# Fitting a nanobody to a helical face of a DUF4180 protein

How do you cover a surface that is greasy and charged at once? That was the problem posed by this DUF4180 domain-containing protein from Actinomycetes. Its helices presented leucines, a methionine and small glycines and alanines, right beside arginine, lysine and acidic side chains that are costly to bury without a partner. Every structure and effect described here was computed, not measured.

The target sequence: MADVLEERAGVPVLVCDPAGPPVATTEQALDLIGGAAWGGAQVVALPAERLDPSFFALGTRFAGDVMQKFVNYRLRLVVVGDISAHLAASGALRALVAESNRHEHIWFVPDLAALDARLAA

The starting nanobody: QVQLQESGGGLVQAGGSLRLSCAVSGISVSTNFMYWYRQAPGKQRELVAIIALFGSTDYADSAKGRFTISRDNTKNTVYLQMDNLKPEDTAVYYCNANYGNDDYWGQGTQVTVSS

Modelled complex:
């Protein structure tokens, strides 16, 4: 399966395949961002399981590096899936997720149905 | 061009406080993750504090409860308030940002904590 550009609630969303290549380096994140932007996506829905676990440990800087690039390219990021184990391990991550979800640019949602509900609201 | 300039370091006795400043130009502190690192002589540079895009923060274990990162978006400046300083906090402190696939560092400011 491949990443698919879909219209969801009137928004062009690149729905990334959970079985797709990992996002573990800033180069891999830029490849995804570049393809999404060129293809006309406004939102990238990226399964949490494609992100290297270092994304969820803020001290590694990987989340900051990735999220910063999405902001710079004016491309919204939605991390899709169950991250409860990561949240249990890190109060800083819980705070970041809560604040990100209060804004429009970067969201953490449990599934695509939750994404659709937020886009429609 | 992105530039970071630290200030506010100095000599302080153990238990004392210092406030470091990082004046930033070329990027906005309100739309970038901003970091403080430190490097003691002969040691690797280590992360001290993070302030994320939307204002949430994180700290190294050695700094937690004693250091506070903050920012002033109108002055485009990041701060590190350091309280209850210890001799092991002696280091050159750097602010840092990643922008446009590059890391940007200031020149650093020396913090020396005497016992």
């Amino acid at each position: 399966m491949a990443d698919v550009l879909e219209e969801r609630a009137g928004v062009p969303v690149l729905v990334c395949d959970p079985a797709g290549p990992p996002v573990a380096t800033t180069e891999q994140a830029l490849d995804l961002i570049g393809g999404a932007a060129w293809g006309g996506a406004q939102v990238v829905a990226l399964p949490a399981e494609r992100l290297d676990p270092s994304f969820f440990a803020l001290g590694t800087r990987f989340a900051g590096d990735v999220m910063q690039k999405f902001v710079n390219y004016r491309l919204r990021l939605v991390v899709v899936g169950d991250i409860s184990a990561h949240l249990a391990a890190s109060g800083a991550l819980r705070a970041l997720v809560a604040e990100s979800n209060r804004h429009e640019h970067i969201w953490f949602v449990p599934d695509l149905a939750a994404l659709d509900a937020r886009l429609a609201a | 061009q992105v530039q970071l300039q630290e200030s506010g370091g100095g000599l302080v006795q153990a238990g004392g406080s210092l406030r470091l400043s990082c004046a930033v130009s070329g990027i906005s502190v309100s739309t970038n993750f901003m970091y403080w690192y430190r490097q003691a002589p002969g040691k690797q540079r280590e992360l001290v504090a993070i302030i994320a895009l939307f204002g949430s923060t994180d700290y190294a274990d050695s700094a937690k409860g004693r250091f506070t990162i903050s920012r002033d978006n109108t002055k485009n400046t990041v701060y590190l308030q350091m309280d209850n300083l210890k001799p092991e906090d002696t280091a050159v402190y750097y602010c840092n940002a990643n922008y446009g696939n590059d890391d940007y560092w200031g020149q650093g400011t020396q913090v020396t904590v005497s016992s």

Numbering ran sequentially along each chain, without an antibody scheme. Each variant was built on the best design so far, the incumbent, and compared with it.

## The CDR loops along the helices

We began with N32L and N101Y together. Binder N32 hydrogen-bonded to target Q68 and rested against it, while N101 only grazed target L30 and K69. For this variant, predicted affinity held steady. Leucine nearly lost touch with Q68 and tyrosine settled on L30, so a loss may have offset a gain. Neither was kept.

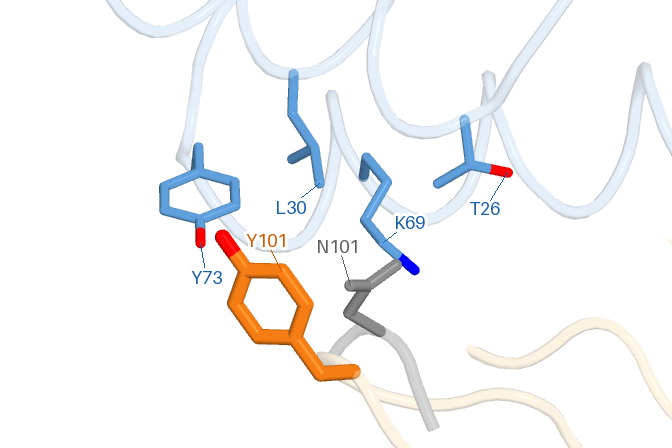
N101Y near target L30, K69 and Y73, with the old side chain gray, the new one orange and target residues blue. The close-ups each come from a single predicted structure, whose polar contacts are dashed; some don't hold up in repeat predictions, and the text doesn't count them.

Next came F54Y in CDR2, where phenylalanine lay against target E99, S100 and H103. Modelled binding was stronger than the incumbent's, and the substitution was carried forward. Tyrosine kept those contacts, while binder S56 gained hydrogen bonds to E99 and binder F33 left target L96. A more polar ring plausibly suited this polar edge.

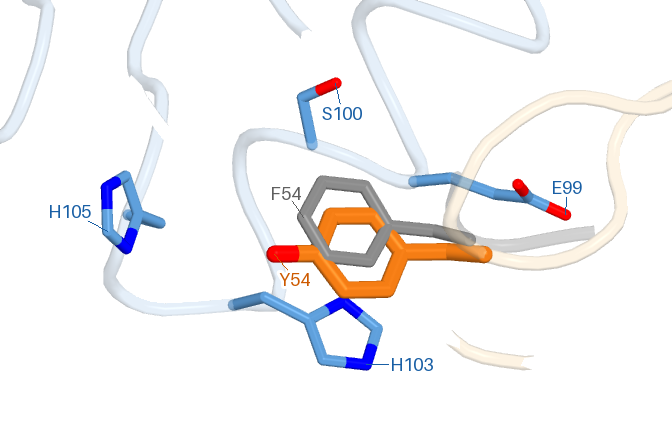
F54Y beside target E99, S100 and H103.

F33L changed a CDR1 ring that covered target G64 and M67, its backbone hydrogen-bonded to Q68. According to the prediction, this variant bound far worse, and no reliable pose emerged. Glycine leaves a shallow hollow on a helix, and a broad ring probably filled it better than leucine could.

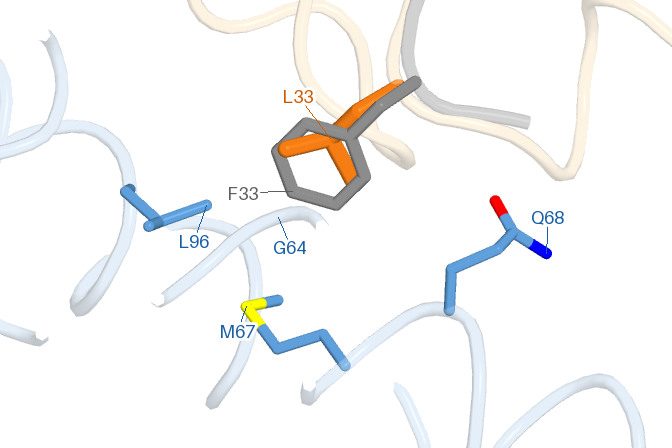
F33L with target G64, M67, Q68 and L96.

N98S shortened a CDR3 residue that hydrogen-bonded to target K69. Computed affinity stayed level. Serine bonded to target R61 instead, apparently trading one polar contact for another, and the incumbent stood.

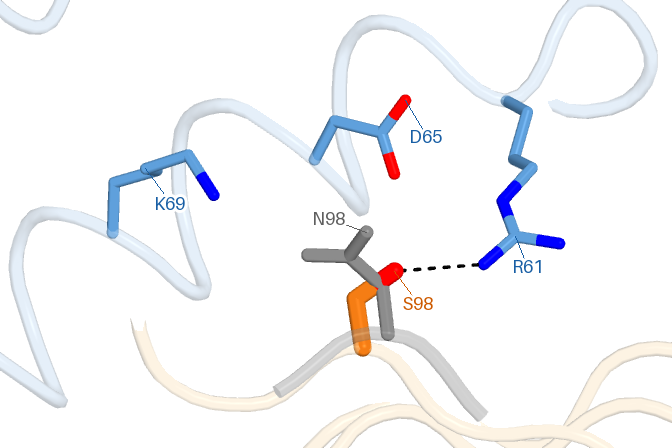
N98S among target R61, D65 and K69.

F33W enlarged the ring lying over target G64 and M67. Here the predicted binding was stronger, and this became the incumbent. Tryptophan preserved those contacts and the backbone bond to Q68, and also reached target A63 and L96. The wider ring presumably covered more nonpolar surface.

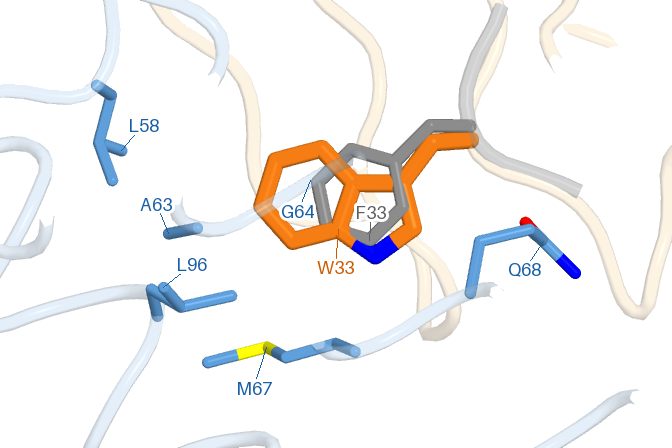
F33W against target A63, G64, M67 and L96.

## CDR3, CDR1 and the stretch from R61 to Y73

N98P and G100F arrived together. Binder N98 by now only brushed target R61, D65, Q68 and K69, while the G100 backbone bonded to K69. The variant was predicted to bind better, and both substitutions were kept.

Proline rested on Q68. F100 retained the K69 bond, added a backbone bond to target N72, and lay against N72 and Y73. Binder N101 now touched target L30 and hydrogen-bonded to Y73. Proline may have stiffened the loop while phenylalanine supplied surface, but their contributions could not be separated.

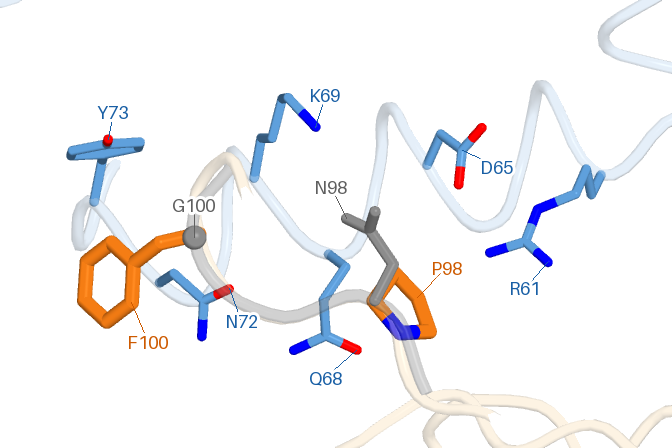
N98P and G100F alongside target Q68, K69, N72 and Y73.

W33F then reversed an earlier substitution, at a tryptophan touching target A63, G64, M67, Q68 and L96. Predicted affinity was essentially unchanged. Phenylalanine still covered G64, M67 and L96, while binder L53 picked up M67 and S56 leaned on target E99. Tryptophan stayed, but its advantage evidently depended on context.

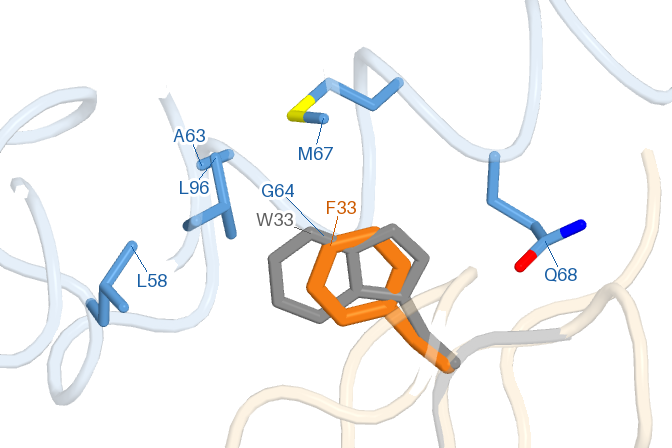
W33F over target G64, M67 and L96.

D103M removed the binder aspartate that formed a salt bridge with target R61. Modelled binding was on par with the incumbent's. Methionine lay along the arginine, perhaps replacing the charge pair with nonpolar contact. Aspartate remained.

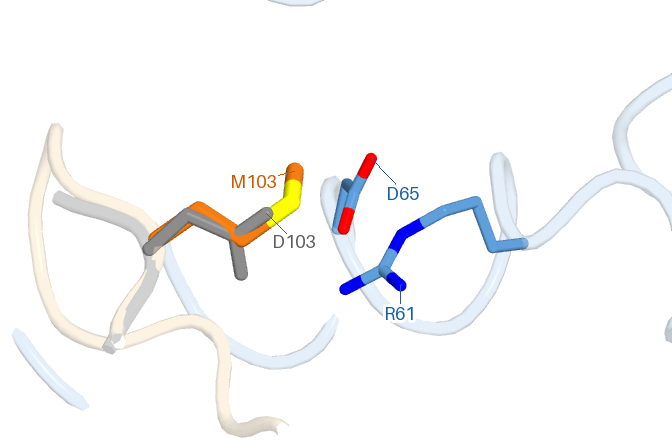
D103M near target R61 and D65.

N32D and Y35V altered an asparagine bonded to target Q68 and a tyrosine resting on target R61. By the prediction, this variant bound far worse, with no dependable pose. Aspartate introduced a charge and valine removed a ring; either or both could have been responsible.

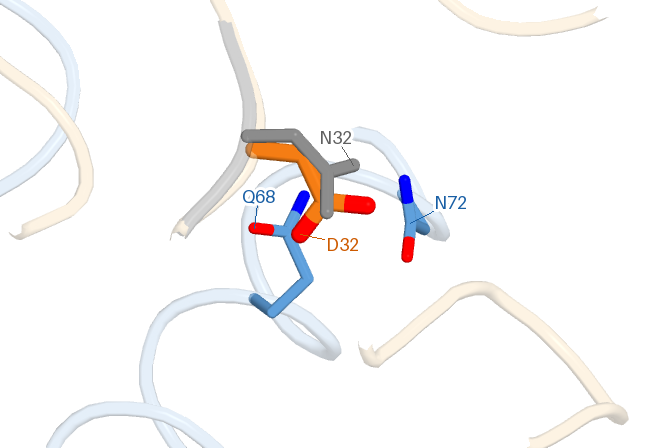
N32D near target Q68 and N72, with the variant laid onto the earlier design's pose.

## Around target E99, A92 and Q68

G55D put an acid where binder glycine barely reached target E99. Expected affinity held steady. Aspartate made no lasting contact, probably facing solvent, and neighbouring S56 shifted from target A95 to L96, losing its backbone bond to E99. The incumbent stayed.

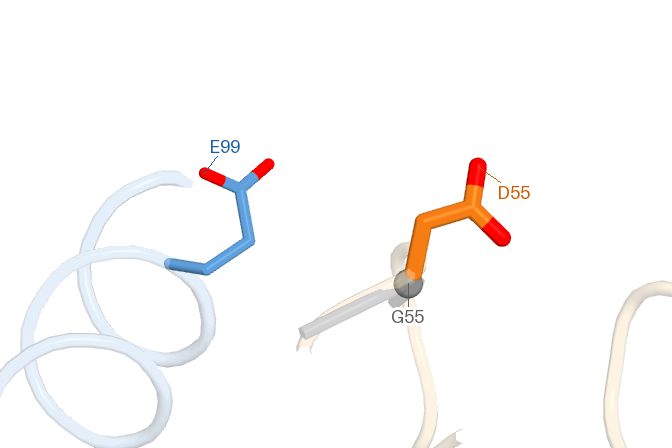
G55D with target E99.

D58S and Y99R changed binder residues that sat against target A92 and N72, respectively. Computed binding was much weaker than the incumbent's. Serine touched the target's L58 and arginine hydrogen-bonded to N72. However, binder F100 lost its backbone bond to N72, N101 lost target L30 and Y73, and D103 lay near the like charge of target D65. CDR3 seemed to have been unsettled, though neither substitution was tested alone.

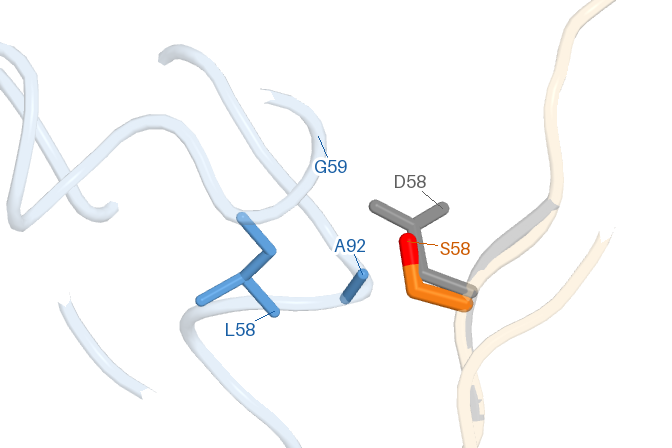
D58S near target L58, G59 and A92.

T31V replaced a binder threonine that bonded to target Q68 through its backbone. The prediction had it binding no differently. Valine kept the bond, which needed no particular side chain, and was not adopted.

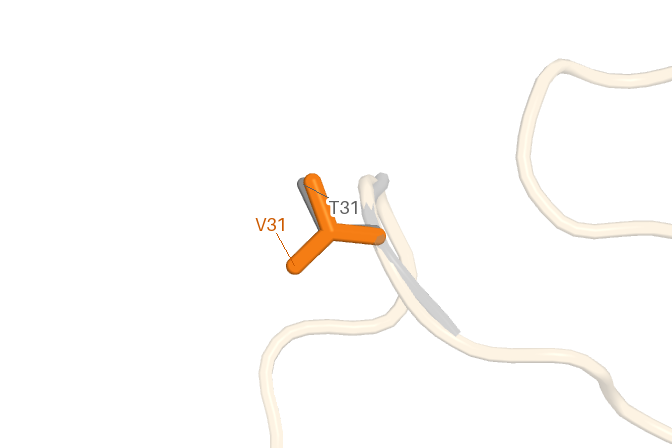
T31V, with no target residue close enough to draw.

G55R placed a positive charge at the glycine skirting target E99. Predicted affinity stayed where it was. Arginine formed no salt bridge, and binder S56 exchanged its E99 hydrogen bonds for one to the backbone of target A95. A nearby opposite charge was apparently not enough, and glycine remained.

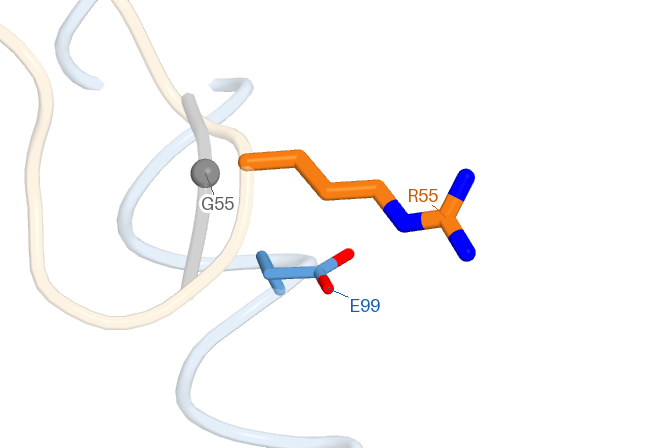
G55R with target E99.

Y54E swapped the binder ring on target E99 and H103 for an acid. Modelled binding matched the incumbent's. Glutamate touched the same residues, binder L53 reached target H105, and S56 lost its bonds to E99. The contacts did not explain this tolerance. Tyrosine stayed, although a ring was evidently not required here.

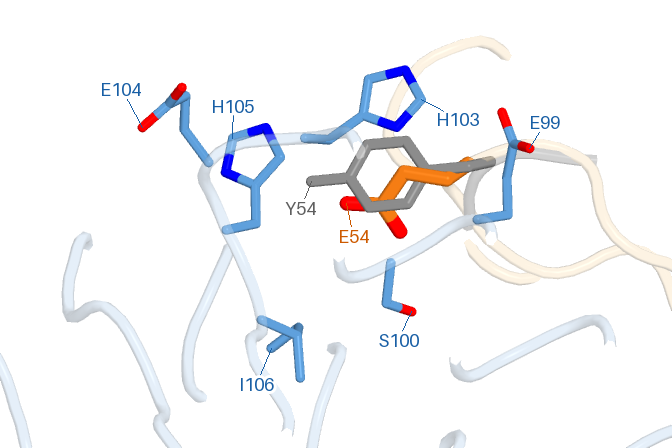
Y54E near target E99, H103 and H105.

T31E and G55H combined changes at the threonine whose backbone held target Q68 and the glycine grazing target E99. This variant was predicted to bind about as well. The Q68 bond survived and histidine hydrogen-bonded to E99, but exposed bonds often gain little over those to water. Neither substitution was retained.

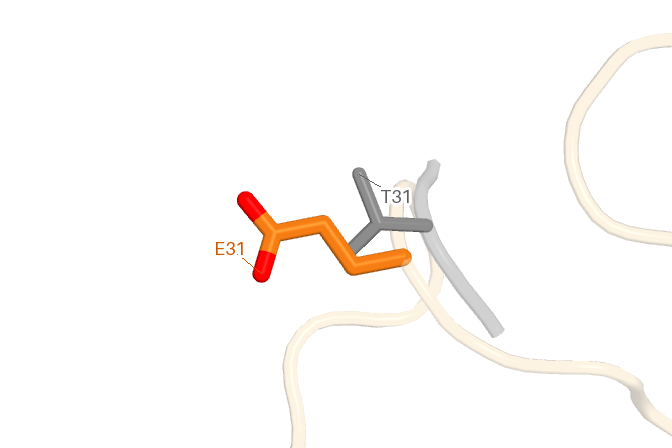
T31E, with no target residue within drawing range.

## Around target L58, L30 and R61

I50G and N101G removed two binder side chains: isoleucine on target L58, and asparagine touching target L30 and bonded to Y73. Predicted affinity fell sharply. G50 made no stable contact, G101 barely reached target K69, and binder W33 lost target A63. Lost packing and looser loops were plausible causes, with each substitution's share unknown.

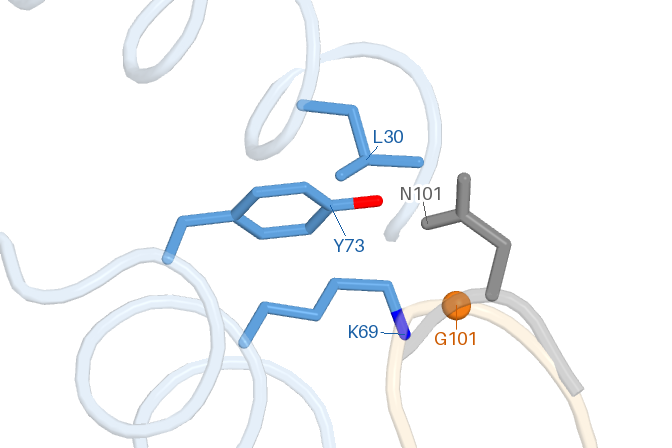
N101G near target L30, K69 and Y73.

T31S and Y35L changed the binder threonine backbone-bonded to target Q68 and the tyrosine against target R61. Computed binding was far weaker. Serine kept its bond, but leucine scarcely met R61, and binder S56 lost its bonds to target E99. Since position 31 had tolerated other residues, losing the ring against arginine was the likelier cause.

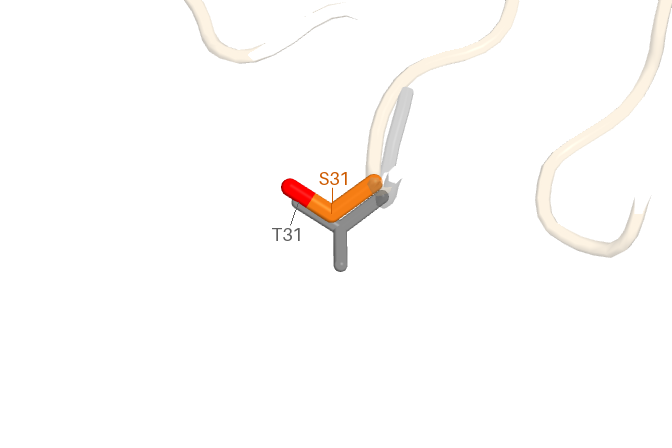
T31S, with no target residue near enough to show.

N96L replaced a binder asparagine hydrogen-bonded to target R61. According to the prediction, binding was much the same. Leucine lay against R61, while binder Y37 lost its bond to that arginine and P98 left target Q68. Nonpolar contact may have compensated, and the incumbent stood.

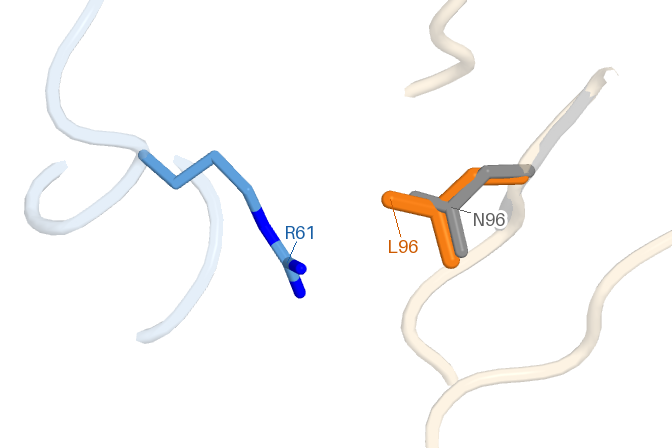
N96L beside target R61.

## What this target wants

The best design carried F33W, F54Y, N98P and G100F. It was predicted to bind far better than the starting nanobody, with a confidently modelled interface.

Its sequence: QVQLQESGGGLVQAGGSLRLSCAVSGISVSTNWMYWYRQAPGKQRELVAIIALYGSTDYADSAKGRFTISRDNTKNTVYLQMDNLKPEDTAVYYCNAPYFNDDYWGQGTQVTVSS

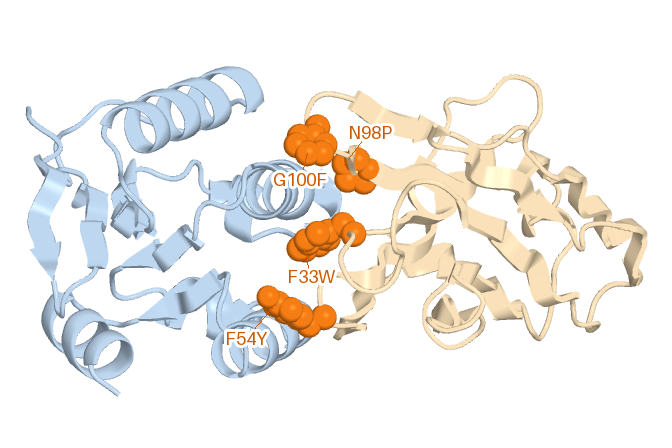
The final complex, with the target pale blue, the binder pale orange and side chains that differ from the start as orange spheres.

The predictions favored an aromatic residue at binder position 33, tryptophan or phenylalanine, over target G64, M67 and L96. They favored P98 and F100 as a pair along target Q68 to Y73, and tyrosine over phenylalanine at 54, though glutamate later served equally well. Target R61 appeared to want the Y35 ring, whereas its polar partners at binder 96 and 103 could each turn nonpolar. Positions 31 and 55 accepted varied side chains without predicted gain.

The predictions argued against leucine at 33 and against smaller aliphatic residues at 35, the latter seen only in paired substitutions. They also disfavored losing I50 with N101, or D58 with Y99. Overall, they favored broad rings seated on the helical face over extra charges or hydrogen bonds at its rim.